Q: The target is a phage tail protein, with this sequence: MPVGEYVSPDGRLKFLVTCPDGDWTVGFDGFPWHTHGSILAELSGQDEISAVERFLADLIGNVSVIALTRISGELTSVWVTDDPQGALRDCRKYGQDDETVEFRLWNGTRVDI

The starting minibinder is: NRVLNDHEKEALEHLQNKMKKIVKLYSKSPKLAKPLEEGIAEFNSIVQQLKSGKIDSKIMFFLSKQLFRRFF

This is the structural model for those sequences.
Amino acid sequence: MPVGEYVSPDGRLKFLVTCPDGDWTVGFDGFPWHTHGSILAELSGQDEISAVERFLADLIGNVSVIALTRISGELTSVWVTDDPQGALRDCRKYGQDDETVEFRLWNGTRVDI
Amino acid sequence: NRVLNDHEKEALEHLQNKMKKIVKLYSKSPKLAKPLEEGIAEFNSIVQQLKSGKIDSKIMFFLSKQLFRRFF
């Protein structure tokens, strides 16, 4: 049972905050990507709850860049990227022929790289 | 093992550097030690499949990125 569910303004993405067995875990509903409060805490130097709260605030506040990967037009991965230029370069240089990546903010605004 | 071309070597080096960064970030976290150990073993398996010719570099890259995104 999720601790929090957040639906993007355009209704296309649902972000889940869960804490199974004390393991704070966040990700997009329906997609394999997730991260952990322990990882976010390590990256930020904050405690886990503060790190998750800050991550969520940055996402919903349209600071974070969301990456979307499609294969043959089908959305297969959604994640928050700290390096959208690198993600685009990796997709173009090493990706499958029918693989694409695009970027957006939580509110649906396209991010051009 | 097959001989990798320059593009395949570059892709492999890129992924190895990513794996090194993941190890560096999480080696101090006891809570993540087991997932990290499993991720390293998965990555090594992917690389061996490339070297043995079971997969090409594009499939290696896709599988490795799916793995790495688990850790951010």

A: Every structure and change in binding here is a computed prediction, not a laboratory measurement.

Q: Does mutating the binder from A to L at position 11 and K to T at position 58 strengthen its binding?

A: No, predicted binding stays about the same, so the start remains the incumbent. L11 rests against the target's Y94, as alanine does. T58 keeps the target's Q96 but loses G95 and the salt bridge to D97. Salt bridges rearrange elsewhere, which may compensate.

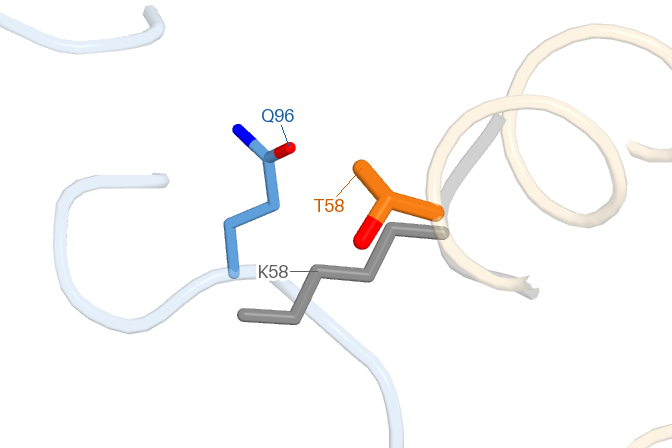
K to T at position 58 near target Q96, with the old binder laid onto the new pose, the old side chain gray, the new one orange and target residues blue. Dashes in these pictures mark polar contacts in a single prediction; the text goes by what most predictions agree on, which may be fewer bonds.

Q: If we swap in L to F at position 32 and Q to S at position 66, does the binder hold on any differently?

A: Not really; the modelled hold is much as before. Position 32 trades the target's I39 for S38 and E42, while the binder's P35 picks up I39. Position 66 only grazes the target either way.

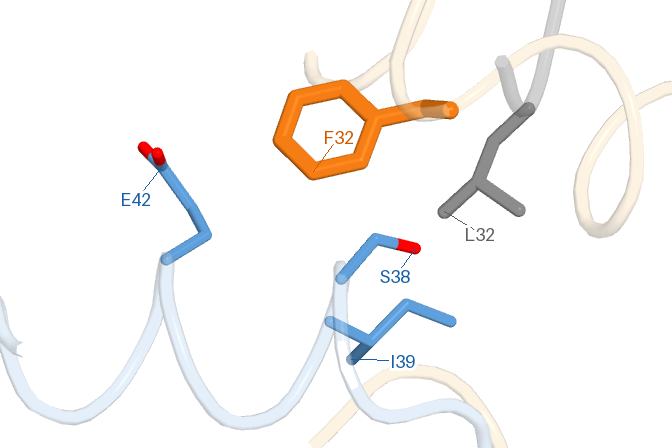
L to F at position 32, with target S38, I39 and E42.

Q: Should I expect E to R at position 10, F to S at position 61 and R to Q at position 69 to leave binding intact, or change it?

A: Expect a change for the worse. In the incumbent, E10 pairs with the target's K93, F61 lies against its D90 and Y94, and R69 meets its W33 and W79. The new design cannot be placed reliably, and no single mutation can be blamed.

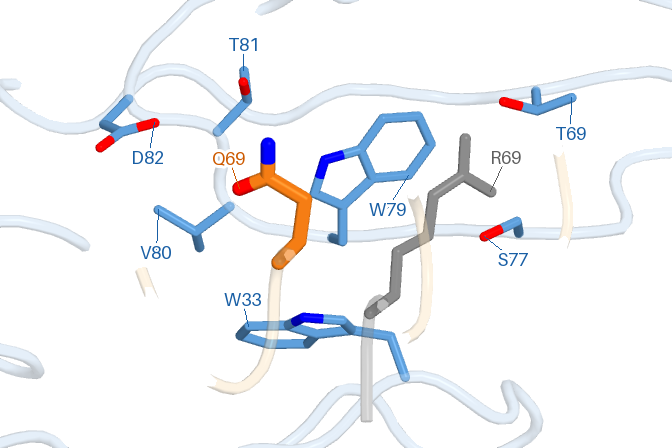
R to Q at position 69, with target W33, S77 and W79.

Q: Would E to N at position 10 and R to K at position 69 strengthen the grip?

A: No, the predicted grip weakens, and the pose is uncertain. Asparagine lacks the charge to pair with the target's K93, and lysine lacks arginine's flat end to lay against its W79. Either could matter.

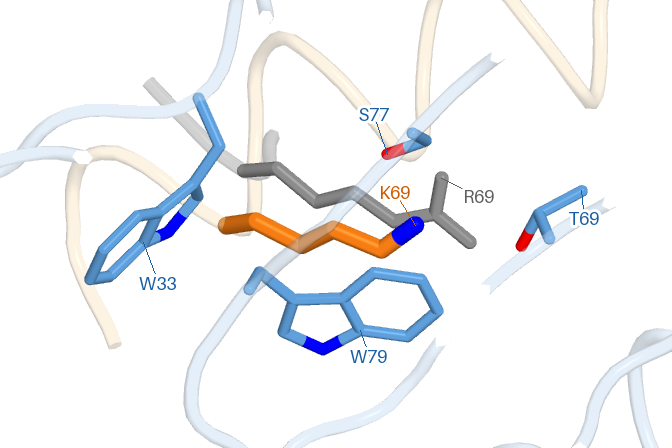
R to K at position 69, with target W33, S77 and W79.

Q: Would K to Y at position 31 and Q to S at position 66 make the binder better?

A: Probably not; it looks worse, with no dependable pose. Serine at 66 is tolerated in an earlier design, so suspicion falls on Y31. Both original residues only brush the target, however, so their contacts don't explain the drop.

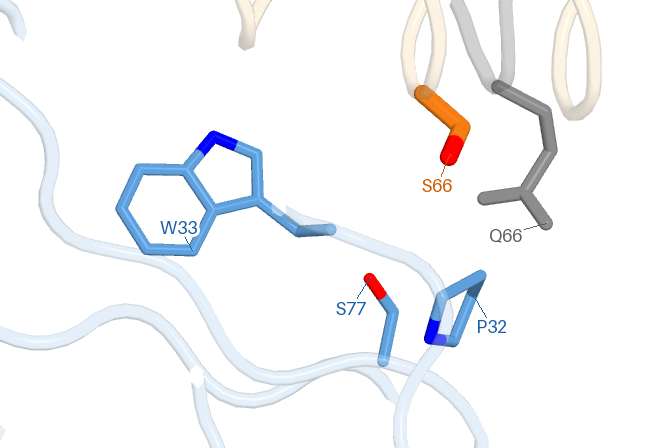
Q to S at position 66, with target P32, W33 and S77.

Q: Do E to W at position 10, K to W at position 58 and R to G at position 69 strengthen binding?

A: No, predicted binding gets far weaker, and the binder's placement is unclear. Giving up the salt bridges to the target's K93 and D97, along with the side chain that covers its W79, plausibly removes too much at once.

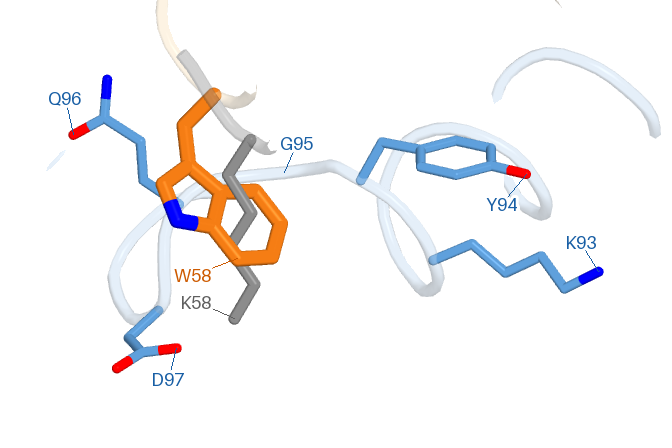
K to W at position 58, with target residues K93 through D97.

Q: With A to Q at position 11 and R to L at position 69, does the binder hold on any differently?

A: Not really; the computed hold is similar, though the pose shifts. Q11 loses the target's Y94, but L69 preserves the backbone hydrogen bond to its W33 and the contact with W79. That suggests position 69 can do without a positive charge.

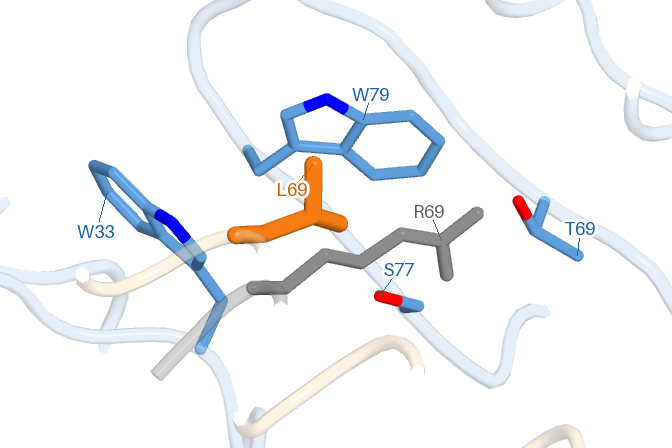
R to L at position 69, with target W33, S77 and W79.

Q: Should I expect K to V at position 58 to leave binding intact?

A: No, expect it to worsen. K58 lies along the target's G95 and Q96 and pairs with D97, which short, uncharged valine cannot mimic. Yet the design with T58 loses that salt bridge without harm, and with no trustworthy pose here, the cause stays open.

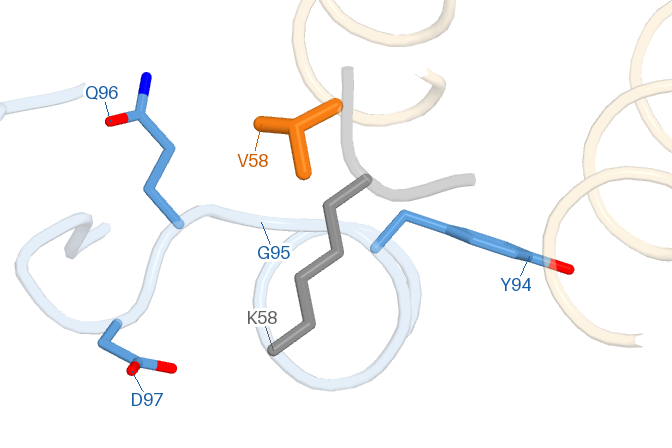
K to V at position 58, with target residues Y94 through D97.

Q: Would F to M at position 61 tighten the grip?

A: No, predicted binding stays roughly where it is. Methionine loses the target's D90 but still leans on Y94, so a flexible hydrophobic side chain seems an adequate substitute for the ring.

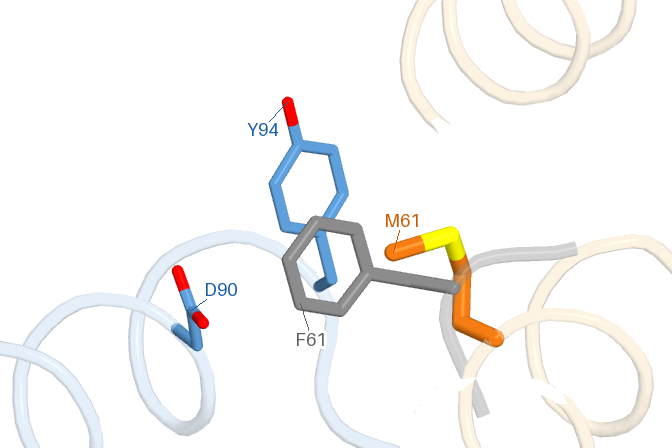
F to M at position 61, with target D90 and Y94.

Q: Would S to F at position 29 make the binder better?

A: Probably, yes; it looks far better and becomes the incumbent. Serine in this binder loop makes no lasting contact, whereas phenylalanine settles against S38, I39 and E42 on a target helix. The binder's L25 also gains contact with I39 and E42. The enlarged hydrophobic patch likely outweighs the polar contacts lost elsewhere.

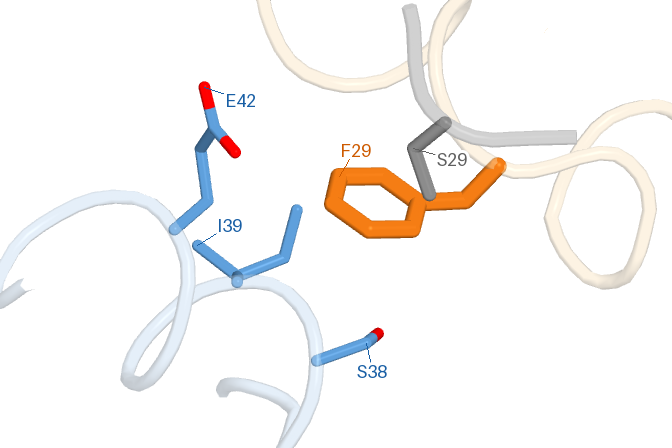
S to F at position 29, with target S38, I39 and E42.

Q: Does adding L to R at position 25 and F to M at position 61 strengthen binding?

A: No, modelled binding gets far weaker. L25, in the binder's first helix, nestles among the target's I39, E42 and L43, while arginine only skims I39. M61 still meets the target's Y94 and is harmless alone in the starting design, so a charge in the hydrophobic patch is the likelier cause.

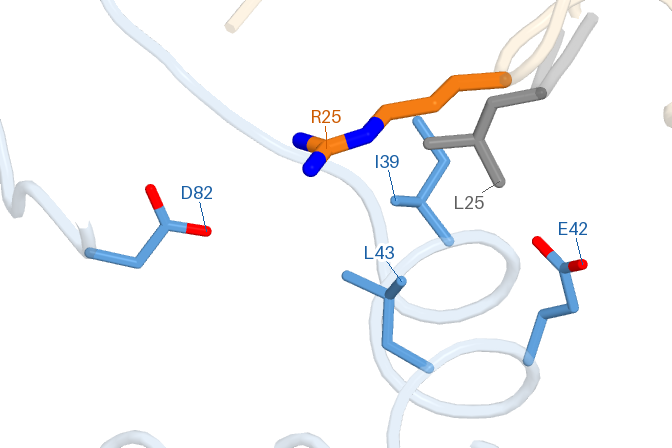
L to R at position 25, with target I39, E42 and L43.

Q: If we swap in R to H at position 69 and F to Q at position 72, does the hold change?

A: Yes, it is predicted to hold on better, and both mutations join F29 in the incumbent. H69 keeps the target's W33 and W79 and adds a backbone-to-backbone hydrogen bond with H34. Position 72 leaves the target's L43 for W33 and a backbone hydrogen bond to T35. The binder's Q66 also bonds to the target's S77. These hydrogen bonds may explain the gain, but neither mutation can be credited alone.

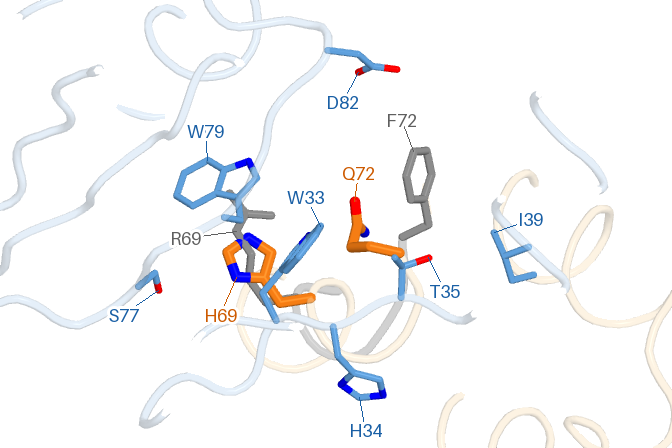
R to H at position 69 and F to Q at position 72, with target W33, H34, T35, S77 and W79.

Q: Should I expect Y to M at position 26 and K to T at position 31 to leave binding intact, or change it?

A: Expect it to stay intact, so the incumbent stands. Y26 touches the target's H36 and I39, and K31 pairs with its D23 and E48. Neither replacement makes steady contact, and the contacts don't explain why that costs so little.

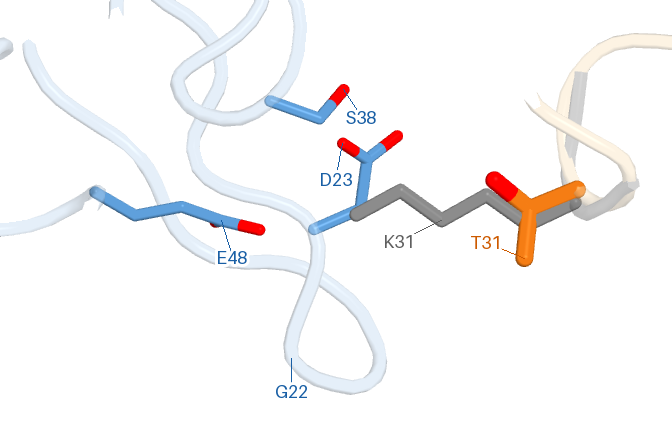
K to T at position 31, with target D23, S38 and E48.

Q: Would F to W at position 29 and H to V at position 69 strengthen the grip?

A: No, the predicted grip is far weaker. W29 keeps the target's S38 and hydrogen-bonds to E42, but loses I39. V69 keeps its backbone bond but trades the target's W79 for P32. Tryptophan may be too bulky for its site, or valine too short for its own.

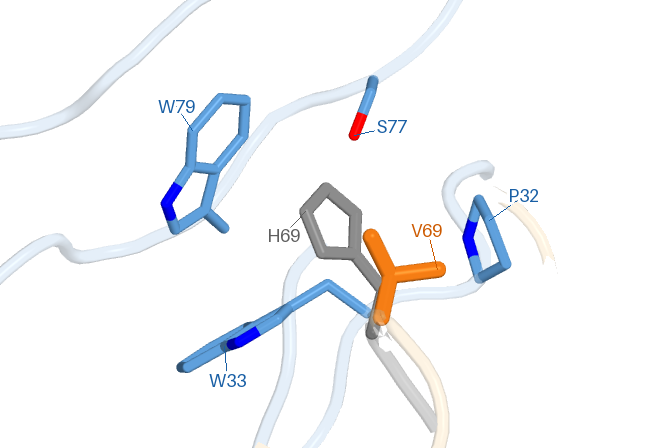
H to V at position 69, with target P32, W33, S77 and W79.

Q: Would K to H at position 65 and Q to N at position 72 improve the binder?

A: Probably not; it looks worse. H65 touches the target's W79 but gives up lysine's salt bridge to E99. N72 still meets the target's T35, but loses the hydrogen bond there and the contact with W33. Both replacements may lack the reach.

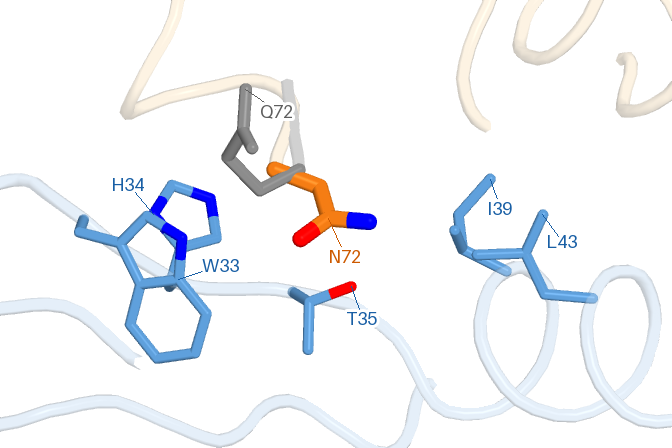
Q to N at position 72, with target W33, H34 and T35.

Q: Do H to I at position 7, L to Y at position 32 and H to F at position 69 strengthen binding?

A: Yes, predicted binding strengthens, making this the incumbent. Y32 keeps leucine's contacts with the target's H36 and I39 and adds hydrogen bonds to D23 and H36. F69 retains histidine's contacts and spreads onto the target's P32 and S77. I7 loses the target's K93 and most of its contact with Y94, so the new rings seem the likelier contributors, though neither is tested alone.

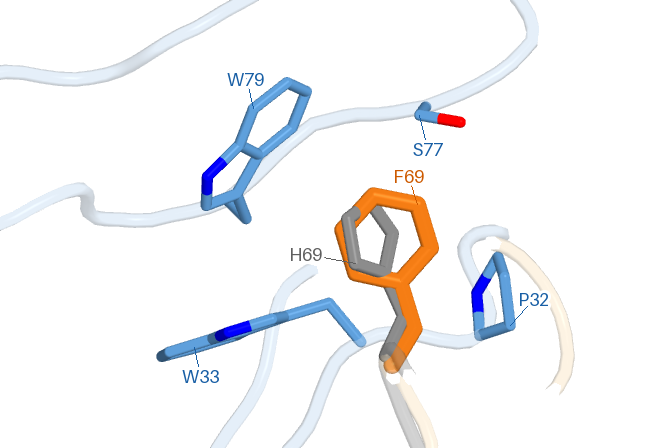
H to F at position 69, with target P32, W33, S77 and W79.

Q: Which design ranks highest overall?

A: This incumbent, carrying I7, F29, Y32, F69 and Q72. It has a confidently modelled interface and is predicted to bind far better than the start. Its sequence is: NRVLNDIEKEALEHLQNKMKKIVKLYSKFPKYAKPLEEGIAEFNSIVQQLKSGKIDSKIMFFLSKQLFFRFQ

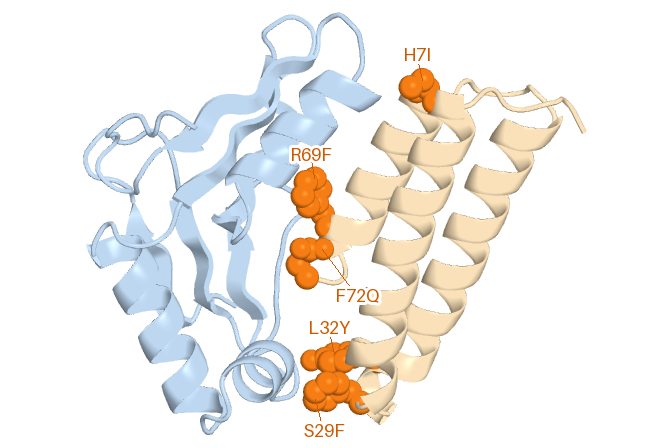
The whole final complex, with the target pale blue, the binder pale orange and side chains that differ from the start as orange spheres.

Q: What does this target want from a binder?

A: The predictions favor hydrophobic cover around the target's I39, most clearly from phenylalanine at binder position 29, supported by leucine at 25 and a hydrogen-bonding tyrosine at 32. Around the target's W33 and W79, they favor an aromatic ring at 69 and glutamine at 72. The target's Y94 accepts phenylalanine or methionine at 61, and the best design keeps E10, K58 and K65 opposite the target's K93, D97 and E99.

They disfavor valine at 58 and, judging from combined mutations only, arginine at 25, tryptophan at 29 with valine at 69, shorter side chains at 65 and 72, tyrosine at 31, and replacing E10.